Mutating a minibinder against a Bacillota DNA and RNA helicase

The starting design is an 81-residue minibinder with four helices, set against a Bacillota DNA and RNA helicase, or possibly one domain of it.

Target: MFINKFPNFKRGNILKREMLENLRDYPRDFLNIYFKDNSDGIISGADIKIKDKYIYINEGIIKFKGVIYILNKEKKVEYFTTEEDVLIKIKIFNKQETNDFTVYDSEVFIDQEIELKGNELELGRFKLREGAKLRAEYKDFADYSTEYNVINRINVKYSGIENPTISPVIIKSFAKILISNSQDNLDINFAMQCLNSKIVNRIVITSYLENRLKLNKENYNNEEIYKYLKLIAKKLQGAEDDIKVKRRRTDKIIVD

Starting design: SIRFEDLSEEERRELLEALLKMAWFFYFQRDKDDPEIRETLRRLNERVENGELNEEVLEEIIEAYERLGAGGFLAAIFGIN

A model of the two together, with the target as the first chain:
């Protein structure tokens, strides 16, 4: 039963001894049940922003090895030019363990090693040329995979039901292209699902791709999913450009 | 029964940190971003980290729960029916 009551706390409020016990057990148990069917990965937040010479990772919720971690503090890391791709990683480790609770800590760092250790998650990757500014904002759908000076989040694992999924930012950007450029019922239906959900489960995305492109693959990694989405977006936007080019040529050919 | 001010420093920190952790959970359940609430939670986190472990901070955290619509969770924690 859902009860909407607010404690009326004033100075000198009397606390029940059981409250400390409830604070140790109830949140852990609640979160485990609430996210029981979620895969590992980013549940919410942990967005990236760039300010000055720092990469900031915002507050968020992640599931890692079956445990729910609430990141309640913005993290920052300094970045530099690179020769190859580098990964923005978060490492989670236990800081202290008692009979009552486990205190965790996390570290955000940039690593030339593209392999993830057992306690690491990728938050993005980039190459940065000397003299350029790093950005985490995207000009169009193809820009999510721009090689230089843009943080690539395509391979970031997001939490979905039973299986990890791709970034909601990427999939919602694609959905907006569908709404703006397609009258196909499958495209519109998929776009509406994407825009009305915080996270779009992997099976919804792959089912769309299989039907839209008549694919026979069993498994798709995040890069493959993005490539297919980009192909569809390019075709929809290219068809519009072709129409404009043909119209323009017709107008210009009329000469005496 | 015990007053908040009678708790040890460690117990006060534990309580405030646990409440703030779940306040962030409820913040992320909202459909709409609210920069004002987000900044309030950030400031409260900073105050607790800096050792402000007093009833004023507790009261502000409880107000944040009300703004988040999370009174039911708070009632469960405090054993209010």
């Amino acid at each position: 039963m859902f009860i909407n009551k607010f404690p009326n706390f004033k100075r000198g409020n009397i606390l029940k001894r059981e409250m400390l016990e409830n604070l140790r057990d109830y949140p852990r148990d609640f979160l485990n049940i609430y996210f029981k069917d979620n895969s590992d990965g980013i549940i919410s937040g942990a967005d990236i922003k760039i300010k000055d010479k720092y990469i900031y990772i915002n507050e968020g919720i992640i599931k890692f090895k079956g445990v729910i971690y609430i990141l309640n503090k913005e993290k920052k890391v300094e970045y530099f030019t690179t020769e190859e791709d580098v990964l923005i990683k978060i490492k989670i480790f236990n800081k202290q363990e008692t009979n009552d609770f486990t205190v965790y800590d996390s570290e955000v760092f940039i690593d030339q090693e593209i392999e993830l250790k057992g306690n690491e998650l990728e938050l993005g990757r980039f190459k940065l040329r000397e003299g350029a500014k790093l950005r985490a904002e995207y000009k169009d759908f193809a820009d999510y995979s721009t090689e230089y000076n843009v943080i690539n989040r395509i391979n970031v694992k997001y939490s979905g039901i039973e299986n990890p999924t791709i970034s909601p930012v990427i999939i919602k950007s694609f959905a907006k292209i569908l709404i703006s450029n397609s009258q196909d019922n499958l495209d519109i239906n998929f776009a509406m699902q994407c825009l009305n959900s915080k996270i779009v489960n992997r099976i919804v995305i792959t089912s769309y791709l299989e039907n839209r492109l008549k694919l026979n693959k069993e498994n798709y990694n995040n890069e493959e999913i993005y490539k297919y989405l980009k192909l569809i977006a390019k075709k929809l936007q290219g068809a519009e450009d072709d129409i404009k080019v043909k119209r323009r040529r017709t107008d210009k050919i009329i000469v005496d | 029964s015990i007053r908040f001010e009678d708790l040890s420093e460690e117990e006060r920190r534990e309580l405030l940190e646990a409440l703030l952790k779940m306040a962030w959970f409820f913040y992320f359940q909202r459909d709409k971003d609210d920069p004002e609430i987000r900044e309030t939670l950030r400031r409260l986190n900073e105050r607790v980290e800096n050792g402000e472990l007093n009833e004023e901070v507790l009261e502000e955290i409880i107000e944040a729960y009300e703004r988040l619509g999370a009174g039911g969770f708070l009632a469960a924690i405090f054993g209010i029916n």

Binder helix 1 lies along the target's hydrophobic L20, L23, P27, F30 and L31. Helix 2 makes salt bridges with target E59, K73 and E74, while helices 3 and 4 reach target F6, P7 and F9. All structures and outcomes here are computed, and no binding has been measured. Each design is compared with the parent sequence, the best so far.

F25->W + E66->R renders the binder far less potent in the prediction, with no reliable placement on the target. Binder F25 had nestled among target F30, L31, Y34 and F35, and binder E66 lay against target F6. Tryptophan may be too bulky for that hydrophobic cluster, though arginine could share the blame.

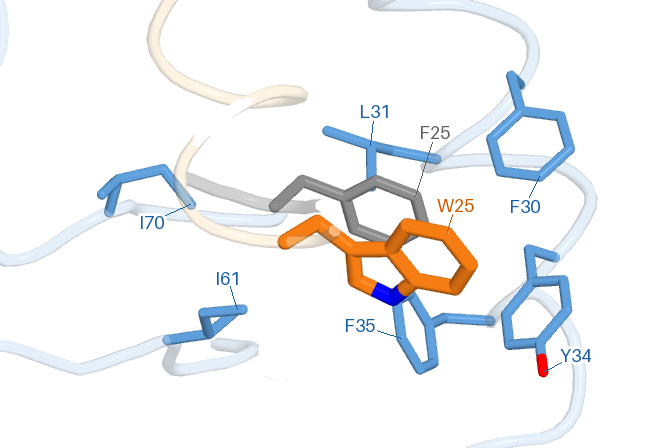
F25->W by target F30, L31, Y34 and F35, with the old side chain gray, the new one orange and target residues blue. Here and below, any dashes link polar atoms that lie close in one sampled model; only those that persist from model to model count as bonds in the text.

For E11->M + F25->M + A70->E + F78->I, predicted binding is much looser. Binder M11 keeps target L20, and M25 stays in the cluster, trading target L31 for I61. Binder I78 loses the phenylalanine's contacts with target P7, F9 and M19, and E70 finds no partner. Giving up two aromatic rings plausibly loosens the fit.

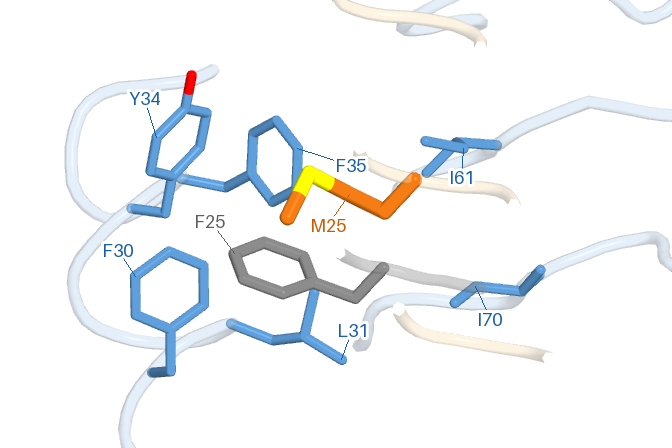
F25->M among target F30, L31, Y34, F35 and I61.

If I2->F + R42->M is tested, it is expected to come out behind the parent sequence. Binder F2 keeps its backbone hydrogen bond with target L15 and spreads onto K16, R17 and L20. Binder M42, however, cannot make arginine's salt bridges with target E59 and E74, which may outweigh that gain.

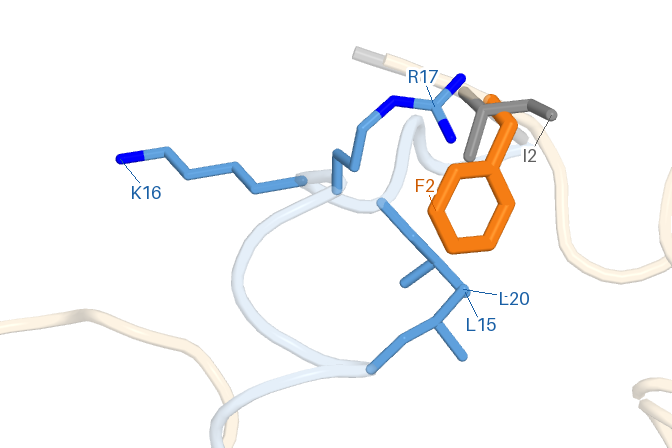
I2->F beside target L15, K16, R17 and L20.

Following F25->T + E55->D, the target is predicted to be bound far worse, and the binder's position becomes uncertain. Binder E55 only grazed target G12, so suspicion falls on small, polar threonine replacing a ring surrounded by hydrophobic side chains.

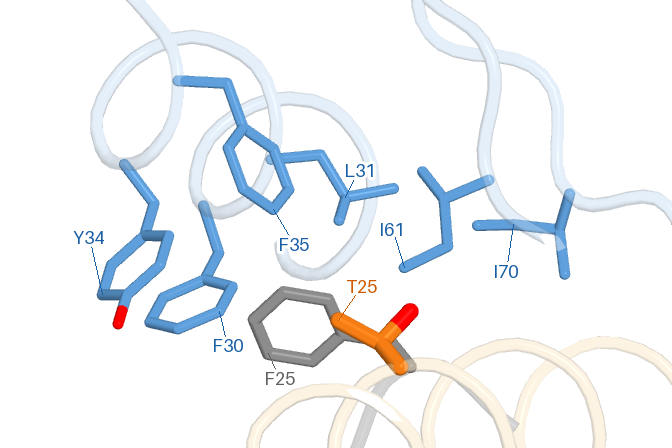
F25->T by target F30, L31, Y34 and F35.

The computed verdict on I2->E + L19->A + R38->S + E55->R is greatly reduced binding. Binder E2 pairs with target R17 but loses the backbone bond to L15, and binder S38 gives up the salt bridge with target E59. Binder A19 still meets target L23, with less surface to offer, while binder R55 only brushes the target. The cost may be shared.

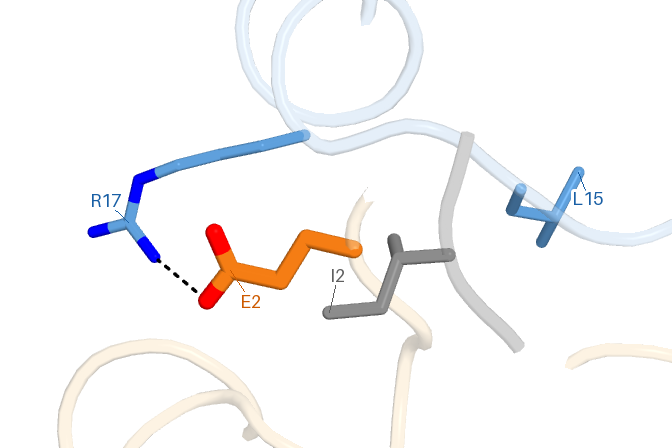
I2->E beside target L15 and R17.

R42->Q + E66->Y + G71->A + L74->F lowers the binder's predicted potency. Binder Q42 hydrogen-bonds to target E59 but lacks both of arginine's salt bridges. Binder Y66 keeps target F6, while A71 and F74 contribute little contact. As with methionine at 42, losing the positive charge is a plausible cause.

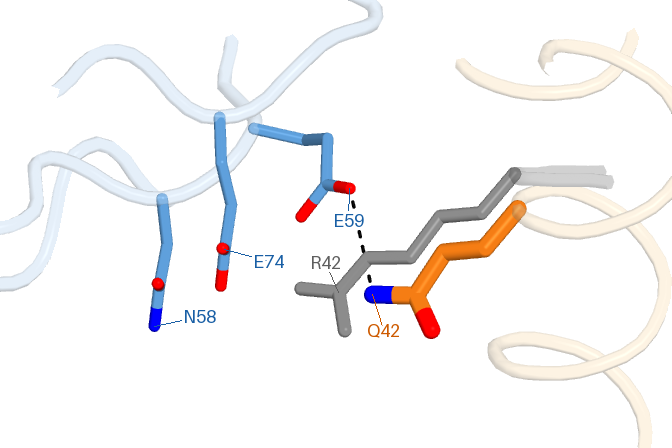
R42->Q near target N58, E59 and E74.

With L15->K + F25->R + F78->D + N81->M, modelled binding is far looser and no dependable arrangement emerges. Binder L15, F25 and F78 all sat on hydrophobic target surface, where burying charges should be costly. Binder N81 had no lasting contact to lose.

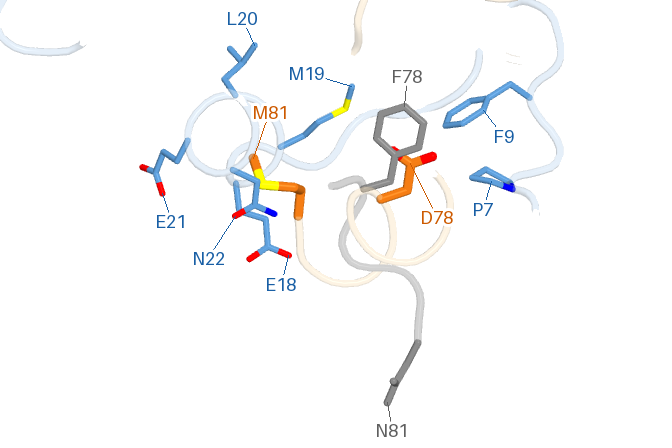
F78->D and N81->M laid onto the parent's pose, with target P7, F9 and E18 through N22.

If tested, E14->G + E66->Y is expected to finish about level with the parent sequence. Binder G14 forfeits the salt bridge with target R24, while binder Y66 adds contact with target P7 and a hydrogen bond to its backbone. Either the effects cancel or neither matters much. The starting design remains the parent sequence.

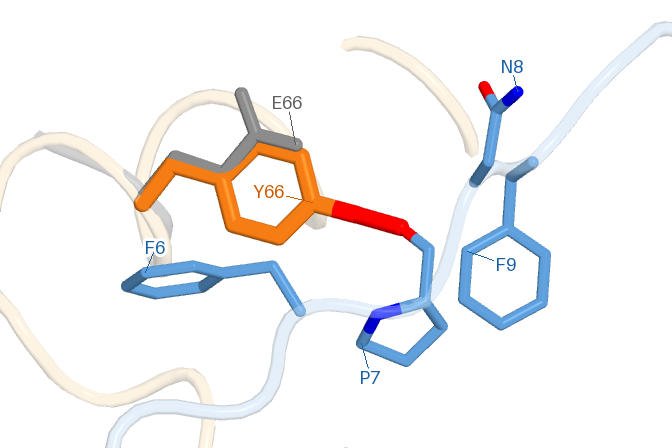
E66->Y beside target F6, P7, N8 and F9.

After M22->V + F25->L + F28->H + G71->S, the target should be bound much worse, according to a prediction that cannot settle on a placement. Binder M22, F25 and F28 formed a hydrophobic stripe running from target P27 to I61. Shrinking the first two and making the third polar probably undermines it. Binder G71 was peripheral.

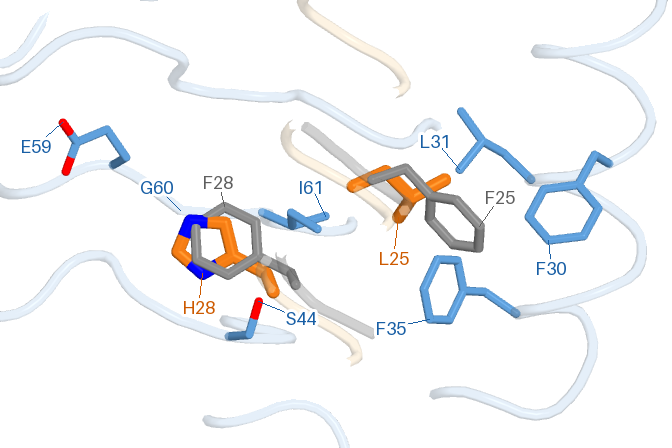
F28->H and F25->L by target F30, L31, F35, S44, E59 and I61.

The predicted verdict on L7->F + E14->F is improved binding. Binder L7 hardly reached the target, whereas F7 rests against target R17 and L20. Binder F14 exchanges the salt bridge for contact with target L20, L23, R24 and F101. Together the rings appear to extend the hydrophobic interface around target L20. Both mutations enter the parent sequence.

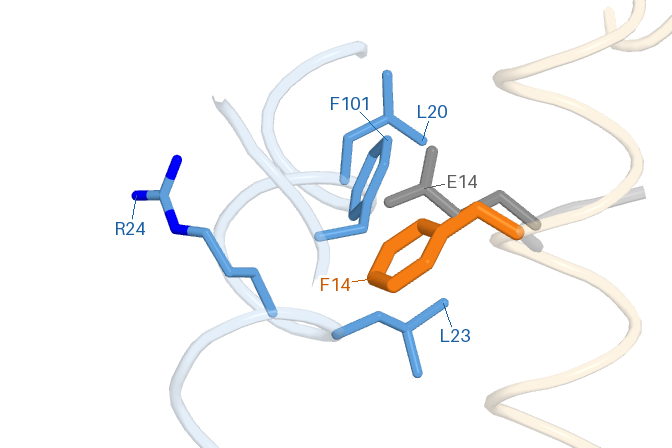
E14->F among target L20, L23, R24 and F101.

F14->Y + R30->Y makes the binder less potent in the model. Binder Y14 keeps target L20, L23 and F101 and hydrogen-bonds to the backbone of R24. Binder Y30 loses the backbone hydrogen bond to target K198. That loss, or the cost of burying a hydroxyl at 14, could explain the decline.

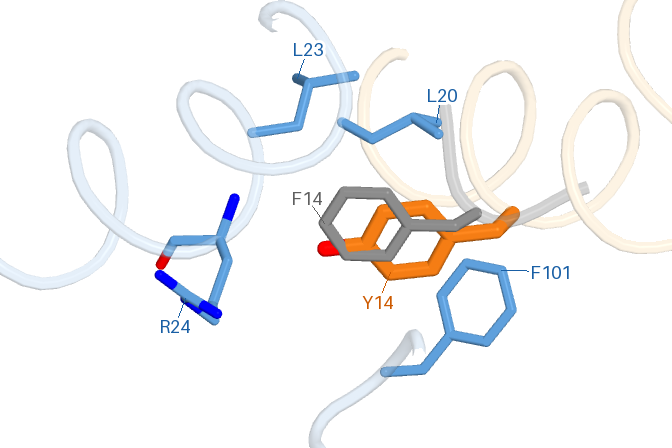
F14->Y among target L20, L23, R24 and F101.

As for F25->Q + R30->A + F73->L + F78->I, computed binding is much looser, with no trustworthy docking. The binder loses three rings that met the target's F30 cluster, P27 and the P7/M19 patch, and also changes the residue bonded to target K198. No single mutation can be blamed.

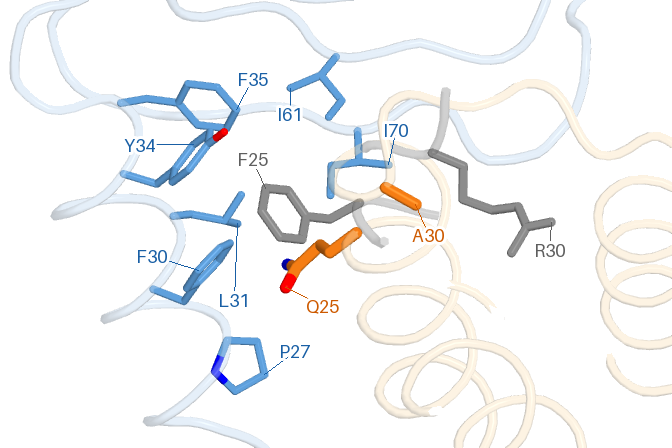
F25->Q and R30->A with target P27, F30, L31, Y34 and F35.

If F7->L + E49->A + E56->R + F73->I is tested, it is predicted to fall far behind the parent sequence. Binder L7 keeps target L20 but loses R17, and binder A49 drops the salt bridge with target K73. Binder R56 leaves target R11, perhaps repelled by it, and binder I73 shifts from target P27 to F30. These losses may add up.

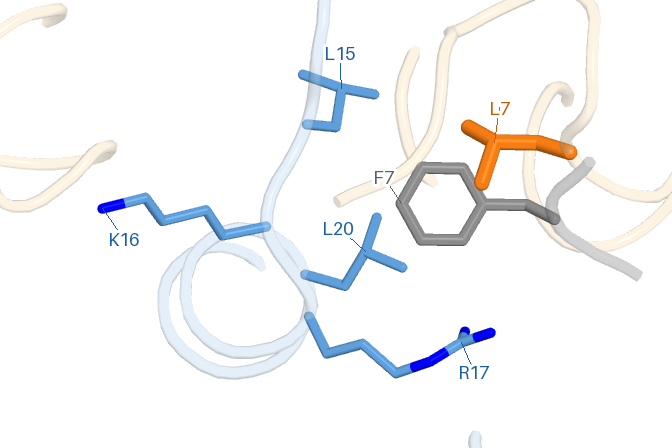
F7->L beside target L15, K16, R17 and L20.

Following E49->D + A76->R, the target is expected to be bound better. Binder D49 keeps the salt bridge with target K73, and binder R76 keeps the backbone bond to target N22 and contact with Y26. Binder I77 regains target P27, but such similar contacts do not really explain the gain. Both mutations are carried forward.

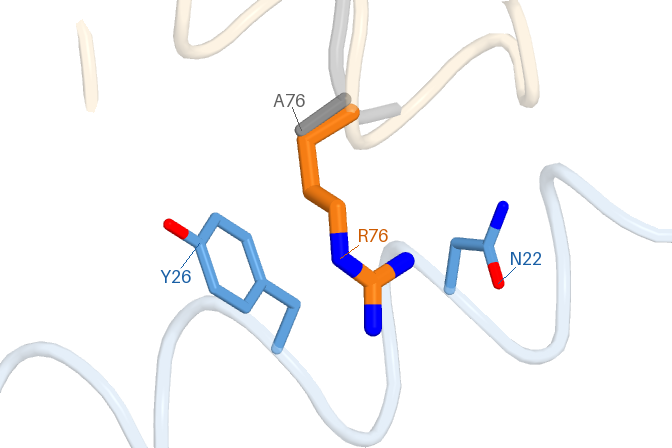
A76->R beside target N22 and Y26.

The modelled verdict on F28->L + Q29->M + I77->M + F78->L is improved binding. Binder L28 stays against target E59, G60 and I61, and its backbone bonds to S44 instead of K198. Binder M29 trades hydrogen bonds for hydrophobic contact with target F35 and I61, while binder F25 gains target I70. Binder M77 retains target L23 and P27, and binder L78 retains target P7 and M19, each with fewer neighbours than before. A snugger fit around binder F25 may be responsible. All four join the parent sequence.

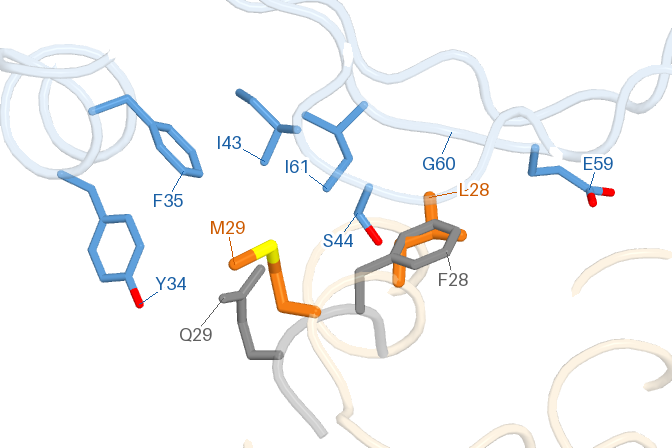
F28->L and Q29->M with target Y34, F35, S44, E59, G60 and I61.

A18->T + D31->P leaves predicted potency about the same. Binder T18 touches target L23 as alanine did, and binder position 31 has no consistent contact either way. Neither mutation is kept.

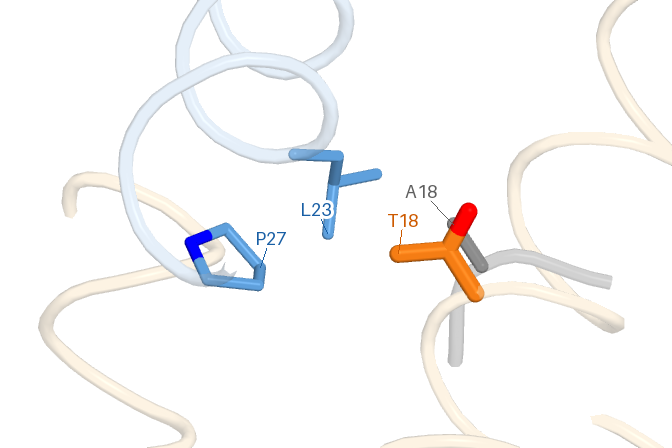
A18->T beside target L23 and P27.

With F7->Y + M22->Y + F25->H + N45->L, predicted binding is far looser and the binder has no clear position. Binder Y22 may crowd target P27 and L31, and binder H25 brings polarity into the hydrophobic cluster. Binder L45 cannot make asparagine's hydrogen bond to the target N72 backbone, and binder Y7 adds a hydroxyl near target L20.

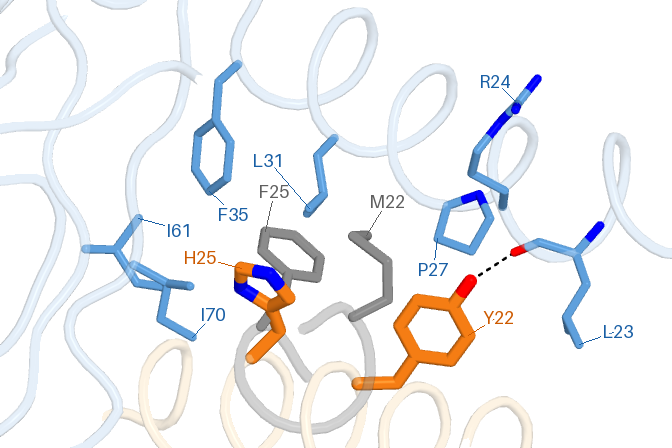
F25->H and M22->Y with target L23, P27, L31, F35, I61 and I70.

If tested, L28->F + M77->L is expected to trail the parent sequence. Binder F28 recovers its original contacts and binder L77 adds target Y26, but binder F25 loses target I61 and I70. The larger ring at 28 may keep F25 from settling, although the mutation at 77 could also contribute.

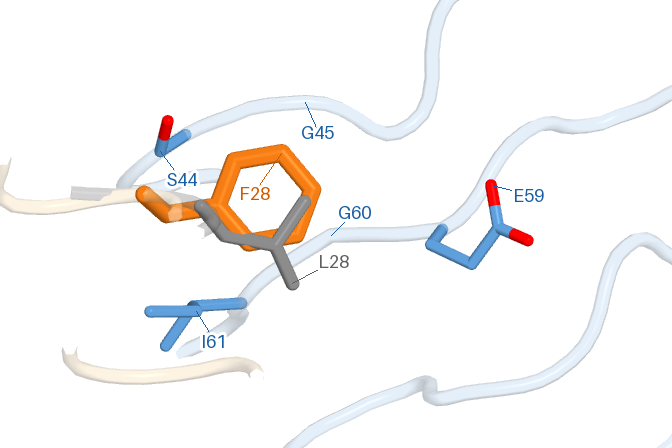
L28->F beside target S44, G45, E59, G60 and I61.

The best design carries L7->F + E14->F + F28->L + Q29->M + E49->D + A76->R + I77->M + F78->L. It is predicted to bind far better than the starting design, with a confidently modelled interface.

Final design: SIRFEDFSEEERRFLLEALLKMAWFFYLMRDKDDPEIRETLRRLNERVDNGELNEEVLEEIIEAYERLGAGGFLARMLGIN

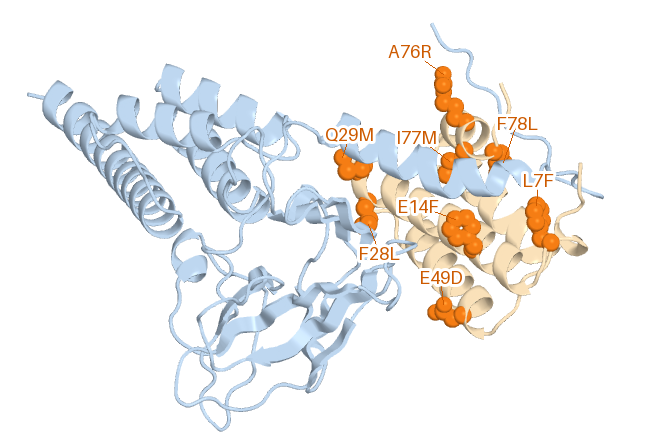
The whole final complex, with the target pale blue, the binder pale orange and side chains that differ from the start as orange spheres.

The predictions favor a long hydrophobic face on binder helix 1. At its centre, binder F25 meets target F30, L31, F35, I61 and I70, flanked by binder M22, L28 and M29. Every design replacing F25 fares much worse, though each also carries other mutations. Toward the N-terminus, phenylalanines at binder 7 and 14 are favored as a pair around target L20. On helix 4, binder M77 and L78 suit the nonpolar surface of target L23, P27, P7 and M19.

Around this core, the predictions favor arginines at binder 38 and 42 facing target E59 and E74, and an acid at binder 49 facing target K73. They also favor keeping the backbone bonds from binder I2 to target L15 and from binder R30 to target K198. They argue against replacing F25, putting charges into the hydrophobic face, or neutralizing the charges of helix 2.